# Designing a minibinder for 6-O-methylguanine DNA methyltransferase

The target is a bacterial 6-O-methylguanine DNA methyltransferase.

Target sequence: MSAEEETSFRGASVYERIYAITRRIPPGRLASYAQIAAIEGHCTPRMVGYAMAAVGARPVPWQRVINSRGTISERRHGGGTGRQRQLLENEGVVFDRYGRVDFEVFGWSGPDWGWLDDNGFFPAPPPSNPRRRRRMSRELDAR

Starting binder: MTLKEKAEKRRARFVEWKGNLIKNFAKSLREQAEEGPKVDKEYAKDINLSEEEAIAFAEEMIAELDELLEALS

Here is the predicted structure of the unmutated complex.
């Protein structure tokens, strides 16, 4: 394959790559830090959190990235959980009484594979609830 | 490209992705062990689970592509 992949985000900084991926998350959908790191392919979930905290005025929907338990990580953005939660609720996201979202309903499927290939990113499954993840694993194995 | 060639290229990228995840996670674990308990334990647990989850994502995708490639061979 001699596609023009080198003229994409392949040479961008890790933060620029993280922001590019995050911009693909639709309103009302959520990604985990692990999912973003998986798509980027060179960083850790911790680095994704740092990138969200450093976003500043960039037009990046940082509110759509939460931890793998389905809750909001207050320390990483510098704002209160109230602000991020309100932004997500305005997008139609629902939190339960423990402050958790249901990734089965609101989890992001990830960018299309063509875009991933063009930009030197990796596909990743959507995030799952911890109990739901174990069940899905067993269902795949039973196939 | 053929379906087989596309699948092979995609698999190679997942393998590279998994290698990068494992390398970065292993480095992080060594740093945690060397520095001792100076990090927030709940934060470290959350991040370590996220690192394991990312590696599991890569493994799932490789397995699916291996099945496809076997079917095409």
């Amino acid at each position: 394959m001699s596609a023009e992949e080198e003229t994409s985000f392949r040479g961008a900084s890790v933060y620029e790559r993280i922001y590019a991926i995050t911009r693909r998350i639709p309103p009302g959908r959520l990604a985990s830090y692990a999912q973003i790191a998986a798509i980027e392919g060179h960083c850790t979930p911790r680095m994704v959190g740092y990138a969200m905290a450093a976003v500043g005025a960039r037009p990046v929907p940082w509110q759509r990235v939460i931890n793998s338990r389905g809750t909001i990580s207050e320390r990483r953005h510098g704002g209160g959980t109230g602000r991020q939660r309100q932004l997500l609720e305005n997008e139609g996201v629902v939190f339960d009484r423990y402050g958790r979202v249901d990734f089965e309903v609101f989890g992001w499927s990830g960018p299309d594979w063509g875009w991933l290939d063009d930009n030197g990113f990796f596909p990743a499954p959507p995030p799952s609830n911890p109990r739901r993840r174990r069940r899905m694993s067993r269902e795949l194995d039973a196939r | 490209m053929t379906l087989k060639e596309k699948a092979e290229k995609r698999r190679a990228r997942f393998v590279e992705w998994k290698g990068n995840l494992i390398k970065n996670f292993a480095k992080s674990l060594r740093e945690q062990a060397e520095e001792g308990p100076k990090v927030d334990k709940e934060y470290a647990k959350d991040i370590n689970l996220s690192e394991e989850e990312a590696i599991a994502f890569a493994e799932e995708m490789i397995a699916e592509l291996d099945e496809l490639l076997e079917a095409l061979s």

All structures and binding outcomes here come from computation, and none has been measured.

## 1. What does R10M do to the starting binder?

Computed binding stays about level, and the starting design remains the parent. The parent has no reliable placement on the target, whereas the variant's Met10, in helix 1, rests against target Trp113 and Pro123. Methionine suits such nonpolar rings, but the contact brings no predicted gain.

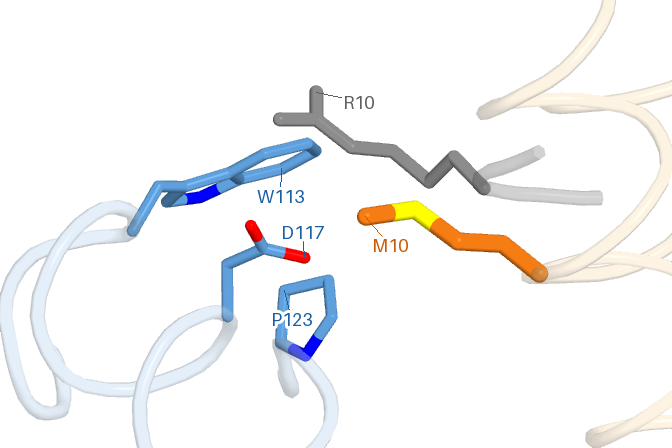
R10M beside target Trp113, Asp117 and Pro123, with the old side chain gray, the new one orange and target residues blue. Only one of the repeated predictions is pictured each time, with dashes for its possible hydrogen bonds; the discussion ignores those that don't recur across predictions.

## 2. How does E16D+L21Y+F57S fare?

It comes out behind in the prediction. The variant shortens an acid and enlarges a leucine in helix 1, and removes an aromatic ring from helix 2. Neither it nor the parent docks convincingly, so contacts cannot explain the decline.

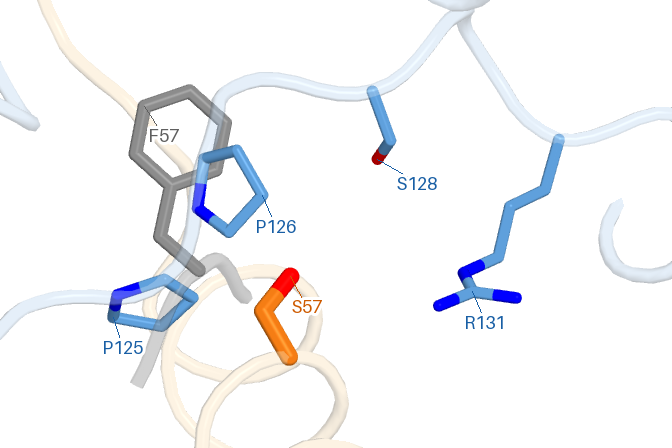
F57S near target Pro125, Pro126, Ser128 and Arg131, with the parent overlaid on the variant's pose.

## 3. What happens with L21R+E52M+E53Q?

The modelled interaction hardly changes, and the parent stays. Adding arginine to helix 1 and removing two acids from helix 2 makes the binder more positive, but its placement remains uncertain.

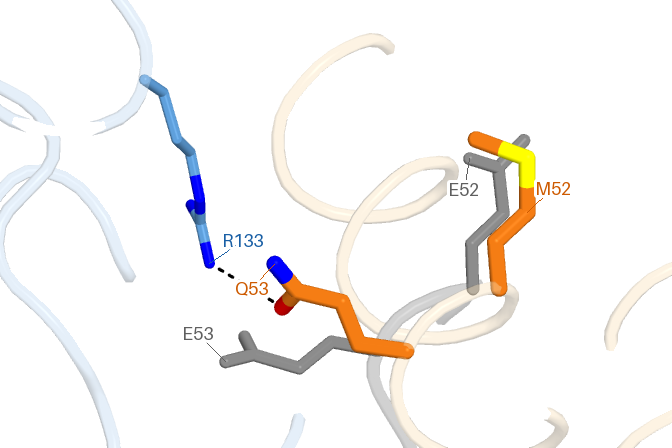
E52M+E53Q near target Arg133, with the parent overlaid on the variant's pose.

## 4. Where does F14N+L21Q+S50T land?

This variant is predicted to bind worse. Two hydrophobic residues in helix 1 become polar amides, while a helix 2 serine gains a methyl group. Losing nonpolar surface may matter, though there is no dependable pose to check this against.

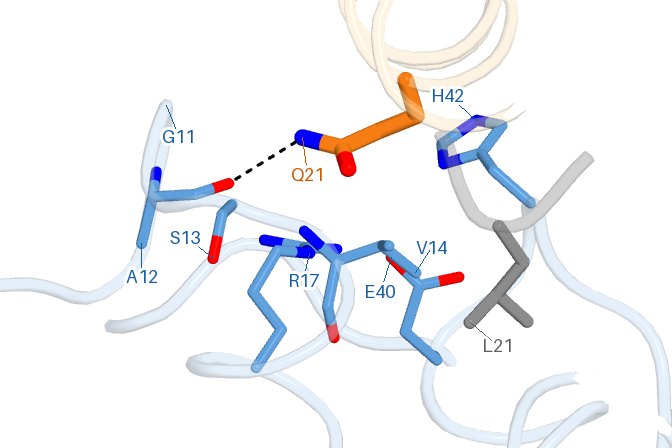
L21Q near target Val14, Arg17, Glu40 and His42, with the parent overlaid on the variant's pose.

## 5. What is the effect of E16Q+N20D+E53K?

Computed binding goes down. The substitutions move a negative charge along helix 1 and reverse a charge in helix 2. The binder still finds no settled position, leaving the cause open.

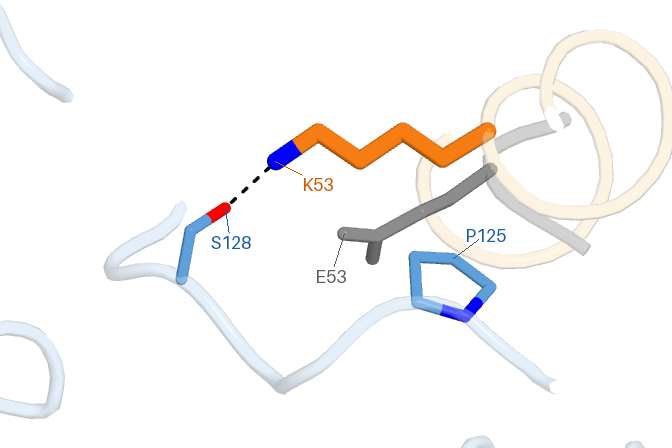
E53K near target Pro125 and Ser128, with the parent overlaid on the variant's pose.

## 6. How does the binder respond to W17I+N24S+F57I?

The modelled interaction gets weaker. Each helix trades an aromatic residue for isoleucine, and binder Asn24 shrinks to serine. Isoleucine covers less surface than either ring, but the docking is too uncertain to link that to the result.

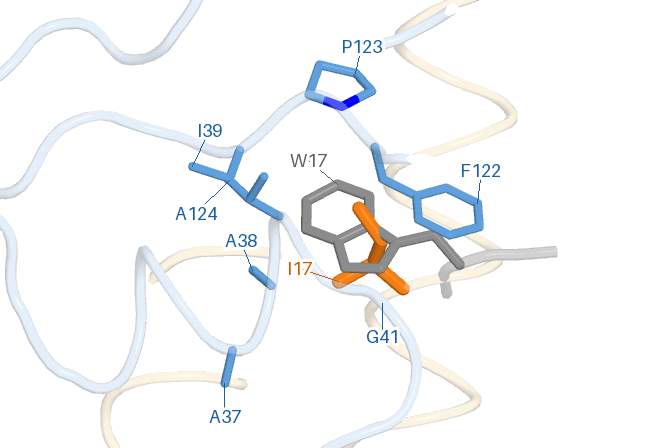
W17I near target Ala38, Gly41, Phe122, Pro123 and Ala124.

## 7. What comes of R13V+N20G+D46N?

Together they are predicted to weaken binding. Valine and glycine, both introduced into helix 1, are less inclined to form helices than the residues they replace, and helix 2 loses an acid. No trustworthy contacts are available to explain the drop.

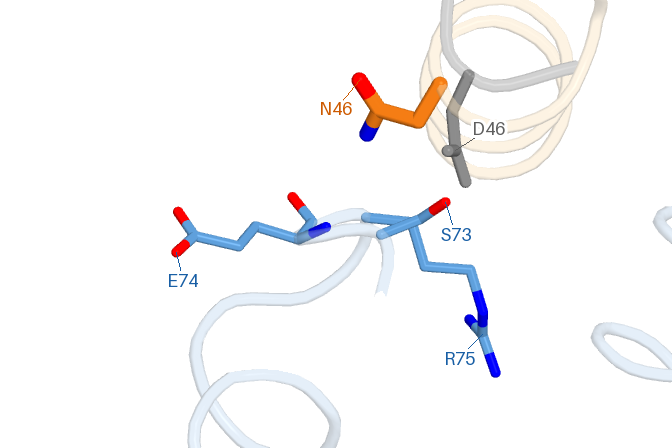
D46N near target Ser73, Glu74 and Arg75, with the parent overlaid on the variant's pose.

## 8. What does D46Y do on its own?

It falls behind the parent in the prediction. This single substitution swaps a small acid in helix 2 for a large neutral ring. Either charge or size could be responsible, since neither design has a well-defined binding position.

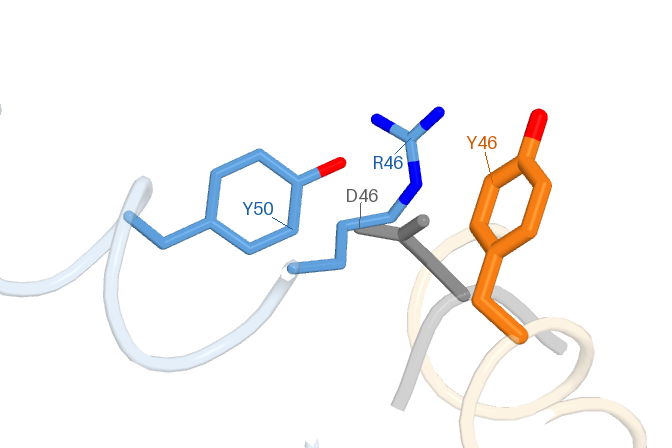
D46Y near target Arg46 and Tyr50, with the parent overlaid on the variant's pose.

## 9. How does N20D+E52Q+E53A compare?

Predicted binding is essentially unchanged, so the starting design is still the parent. Helix 1 gains an acid and helix 2 loses two, without the binder settling onto a site.

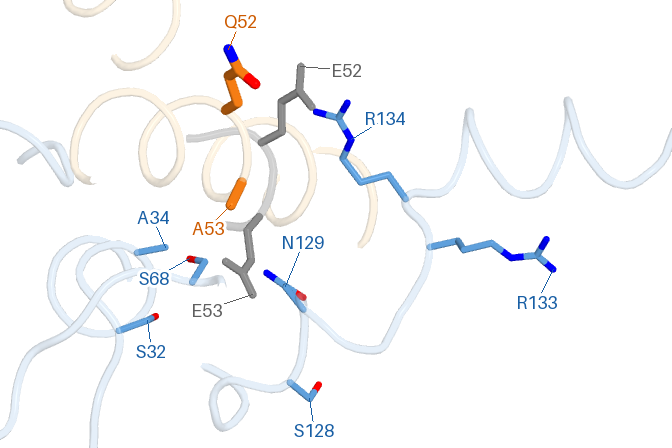
E52Q+E53A near target Ser128, Asn129, Arg133 and Arg134.

## 10. What happens with N20L+Y43D+D46E?

Computed binding goes up sharply, and this variant becomes the parent. The previously unplaced binder now has a defined pose. In helix 1, Leu20 lies against target Gly41, His42 and Phe122. In helix 2, Asp43 touches target Asn67, while Glu46 meets target Ser68 and Pro130 and forms a salt bridge with Arg133.

Leucine plausibly suits the aromatic surface, and glutamate reaches farther than aspartate toward a positive partner. Because all three substitutions arrive together, none can take the credit alone.

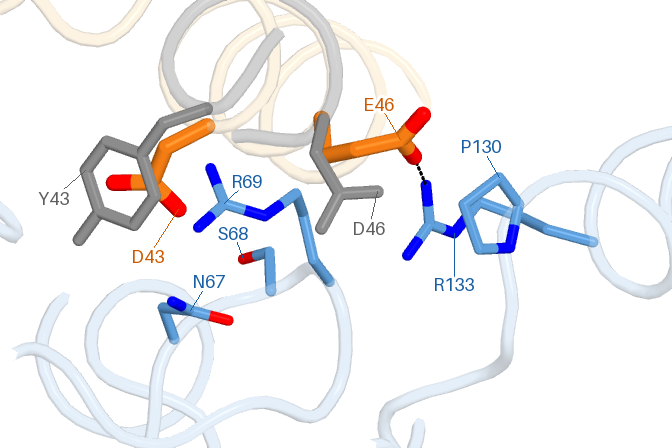
Y43D+D46E near target Asn67, Ser68, Arg69, Pro130 and Arg133, with the parent overlaid on the variant's pose.

## 11. Where does N24L+D43Y+F57Y land?

It is predicted to bind far worse. In the parent, binder Asn24 hydrogen-bonds to the backbone of target Gly41 and rests on His42, while binder Asp43 and Phe57 touch target Asn67 and Pro125, respectively. The variant loses its defined pose. Leucine's side chain cannot make that hydrogen bond, but the returning tyrosine at 43 or the added hydroxyl at 57 could also contribute.

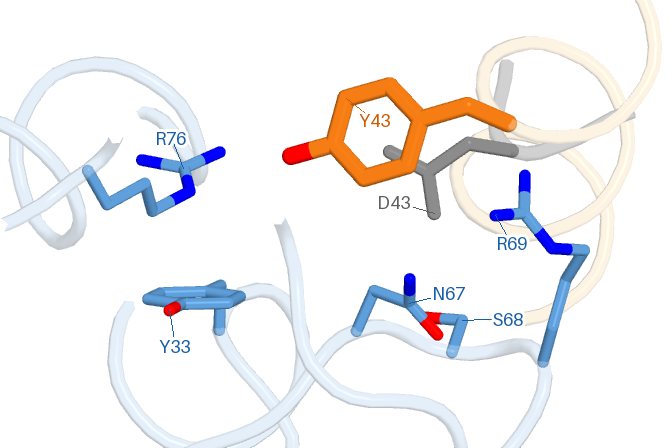
D43Y near target Asn67, Ser68, Arg69 and Arg76, with the variant overlaid on the parent's pose.

## 12. What is the effect of A54V?

The modelled interaction gets much weaker. Binder Ala54, in helix 2, only grazes target Pro125, yet with valine there the binder no longer docks reliably. The branched side chain may crowd the interface or disturb the binder's helices, which the light original contact cannot distinguish.

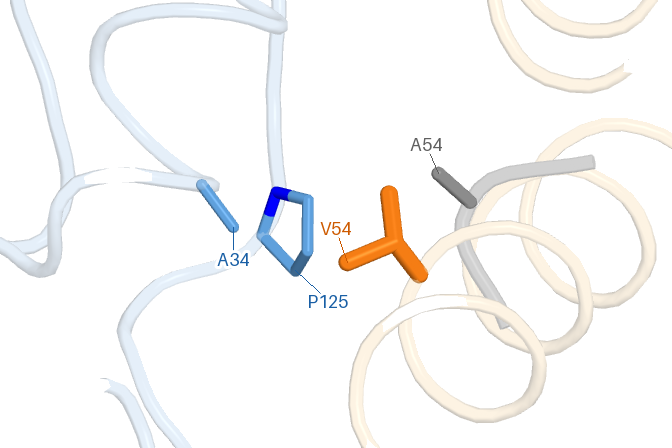
A54V near target Ala34 and Pro125.

## 13. How does E51M fare?

It comes out far ahead in the prediction and becomes the parent. Binder Glu51, in helix 2, only brushes target Pro45, whereas Met51 packs against it. A flexible, nonpolar side chain probably fits the proline ring better than a charged one.

Elsewhere, a backbone hydrogen bond forms between binder Glu31 and target Arg46. Binder Glu46 gains a salt bridge with target Arg134, although binder Lys45 also approaches that like charge.

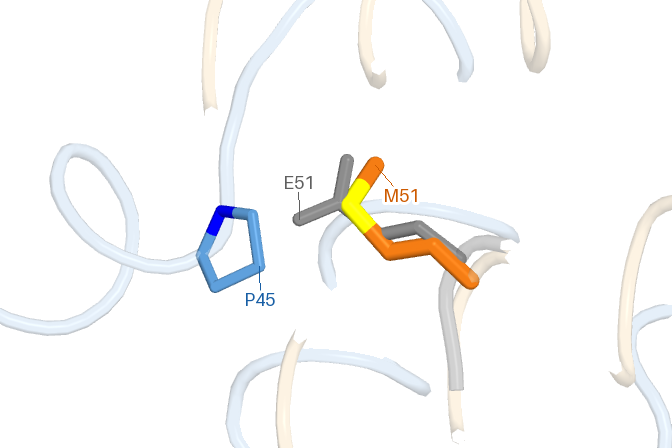
E51M beside target Pro45.

## 14. What does E31W do?

Computed binding drops steeply. Binder Glu31, in helix 1, touches and hydrogen-bonds with both target Thr44 and Arg46, the latter through a backbone bond. Trp31 keeps only the packing on Arg46.

Binder Asn24 also loses contact with target His42, binder Ser28 leaves target Thr44, and binder Glu35 loses its salt bridge with target Arg46. This suggests that the bulky ring unseats a whole stretch of helix that glutamate helps anchor.

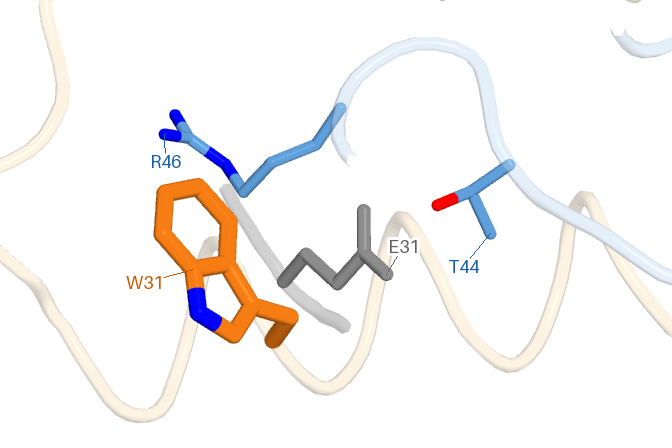
E31W beside target Thr44 and Arg46.

## 15. What comes of E31K+D43E+E46D?

The combination is predicted to weaken binding greatly. Binder Lys31 makes no lasting contact, and helix 1 loses packing on target His42 and Thr44. Repulsion from target Arg46 is a plausible cause, though these substitutions are not separated.

In helix 2, position 43 switches its salt bridge from target Arg69 to Arg76. The shorter Asp46 pairs with Arg69 but gives up target Ser68, Pro130, Arg133 and Arg134. A new contact between binder Phe57 and target Ala124 does not make up the difference.

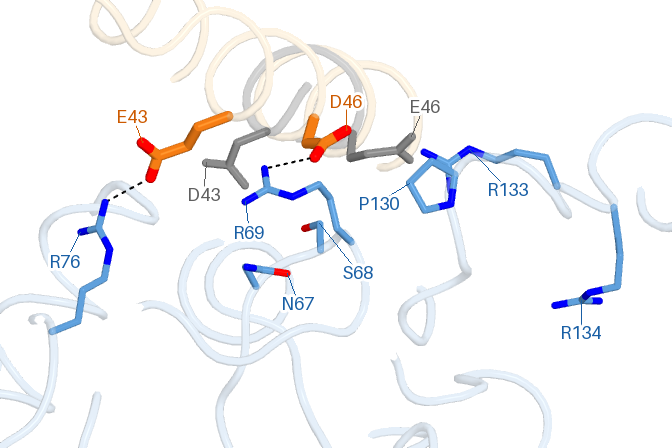
D43E+E46D near target Ser68, Arg69, Arg76, Pro130, Arg133 and Arg134.

## 16. How does R10N+E53K+S73Q compare?

This variant is predicted to bind better and becomes the parent. In helix 2, Lys53 keeps glutamate's hydrogen bond to target Ser128 and adds packing on Pro125, presumably through its long hydrocarbon stem. Binder Asn10 gives up arginine's contact with target Trp113, and the binder's last residue makes no steady contact before or after.

Binder Asn24 gains contact with target Cys43. The like-charge encounter between binder Lys45 and target Arg134 disappears, but so do binder Glu46's salt bridges with Arg133 and Arg134. The gain cannot be assigned to Lys53, which also appears in the unsuccessful variant 5.

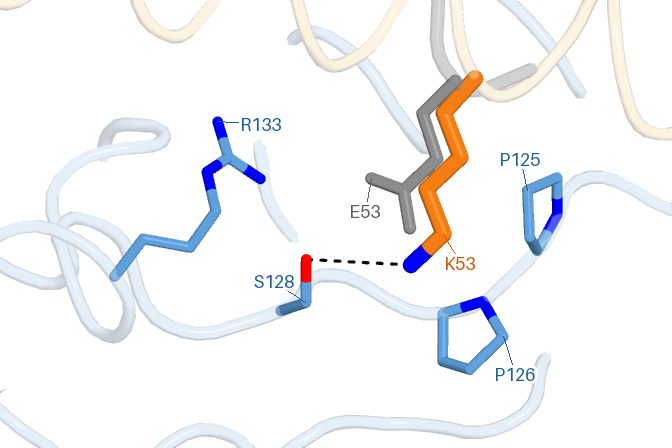
E53K near target Pro125, Pro126, Ser128 and Arg133.

## 17. What happens with W17M+E46Y+F57S?

The modelled interaction gets weaker. Binder Met17 still lies on target Phe122, Pro123 and Ala124, but lacks tryptophan's hydrogen bond to the backbone of Ala38. Binder Tyr46 keeps glutamate's contacts with target Ser68, Arg69 and Pro130. Target Pro125 still touches binder position 57 and gains Ala54, while losing Lys53.

The missing hydrogen bond, the lost acid beside Arg69 and the smaller side chain at 57 could each cost something.

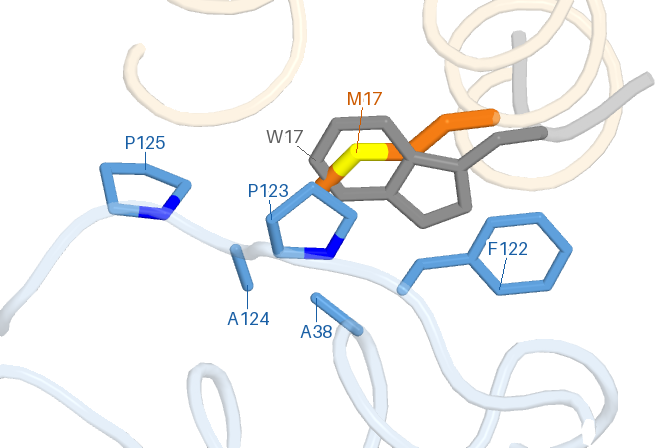
W17M near target Ala38, Phe122, Pro123, Ala124 and Pro125.

## 18. How does the binder respond to R13W+D43W+F57I?

It comes out far behind in the prediction, with no reliable pose left. Binder Arg13, in helix 1, forms a salt bridge with target Asp117, hydrogen-bonds to the backbones of Leu116 and Phe121, and rests on Phe122. Tryptophan cannot reproduce that network, making it a likely contributor.

The variant also puts a bulky ring where binder Asp43 skims target Asn67, Ser68 and Arg69, and removes binder Phe57's ring from target Pro125.

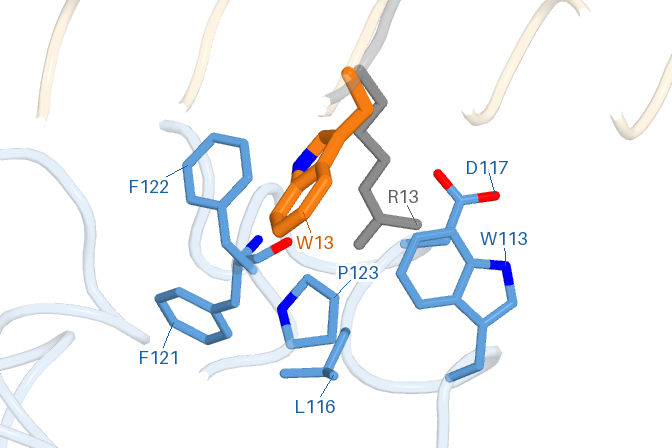
R13W near target Leu116, Asp117, Phe121 and Phe122, with the variant overlaid on the parent's pose.

## 19. What is the effect of L20D+L21S+E42V?

Computed binding goes down a long way. Binder Asp20 hydrogen-bonds to target His42 but loses leucine's packing on Gly41, His42 and Phe122, and binder Ser21 leaves target Ala38. Binder Val42 still touches target Arg69, now without a negative charge.

Binder Asn24 gains a hydrogen bond to the backbone of target Cys43 and binder Phe57 reaches target Pro123, while binder Lys53 leaves target Pro125. The new polar contacts seem a poor exchange for two leucines.

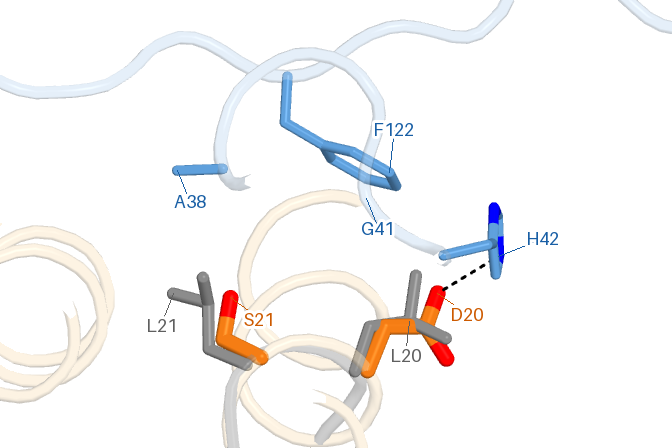
L20D+L21S near target Ala38, Gly41, His42 and Phe122.

## Which design ranks highest, and what does this target want?

Variant 16 is the best overall, carrying R10N+N20L+Y43D+D46E+E51M+E53K+S73Q. It has a confidently modelled interface and is predicted to bind far better than the starting design.

Final binder: MTLKEKAEKNRARFVEWKGLLIKNFAKSLREQAEEGPKVDKEDAKEINLSMEKAIAFAEEMIAELDELLEALQ

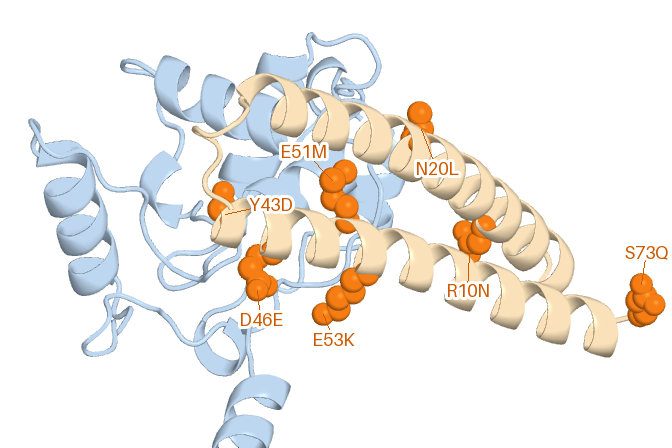
The final complex, with the target pale blue, the binder pale orange and side chains that differ from the start as orange spheres.

Along binder helix 1, the predictions favor nonpolar packing flanked by charged anchors. Phe14, Trp17, Leu20 and Leu21 cover the target surface formed by Ala38, Gly41, His42, Trp113 and Phe122 through Ala124. Binder Trp17 and Asn24 also hydrogen-bond to the target's backbone. At one end, binder Lys9 and Arg13 pair with target Asp117. At the other, binder Glu31 and Glu35 engage target Thr44 and Arg46.

In helix 2 and the preceding loop, the predictions favor acids near target Arg69, supplied by binder Asp40, Glu42 and Glu46. Target prolines take hydrocarbon surface, with binder Ile47 and Met51 on Pro45, and binder Lys53 and Phe57 on Pro125.

Single substitutions give the clearest guidance, favoring methionine over glutamate at binder position 51, glutamate over tryptophan at 31, and alanine over valine at 54. With less certainty, the combined variants argue against polar replacements at 20 and 21, bulky rings at 43, a positive charge at 31, and giving up the hydrogen-bonding side chains at 13, 17 and 24.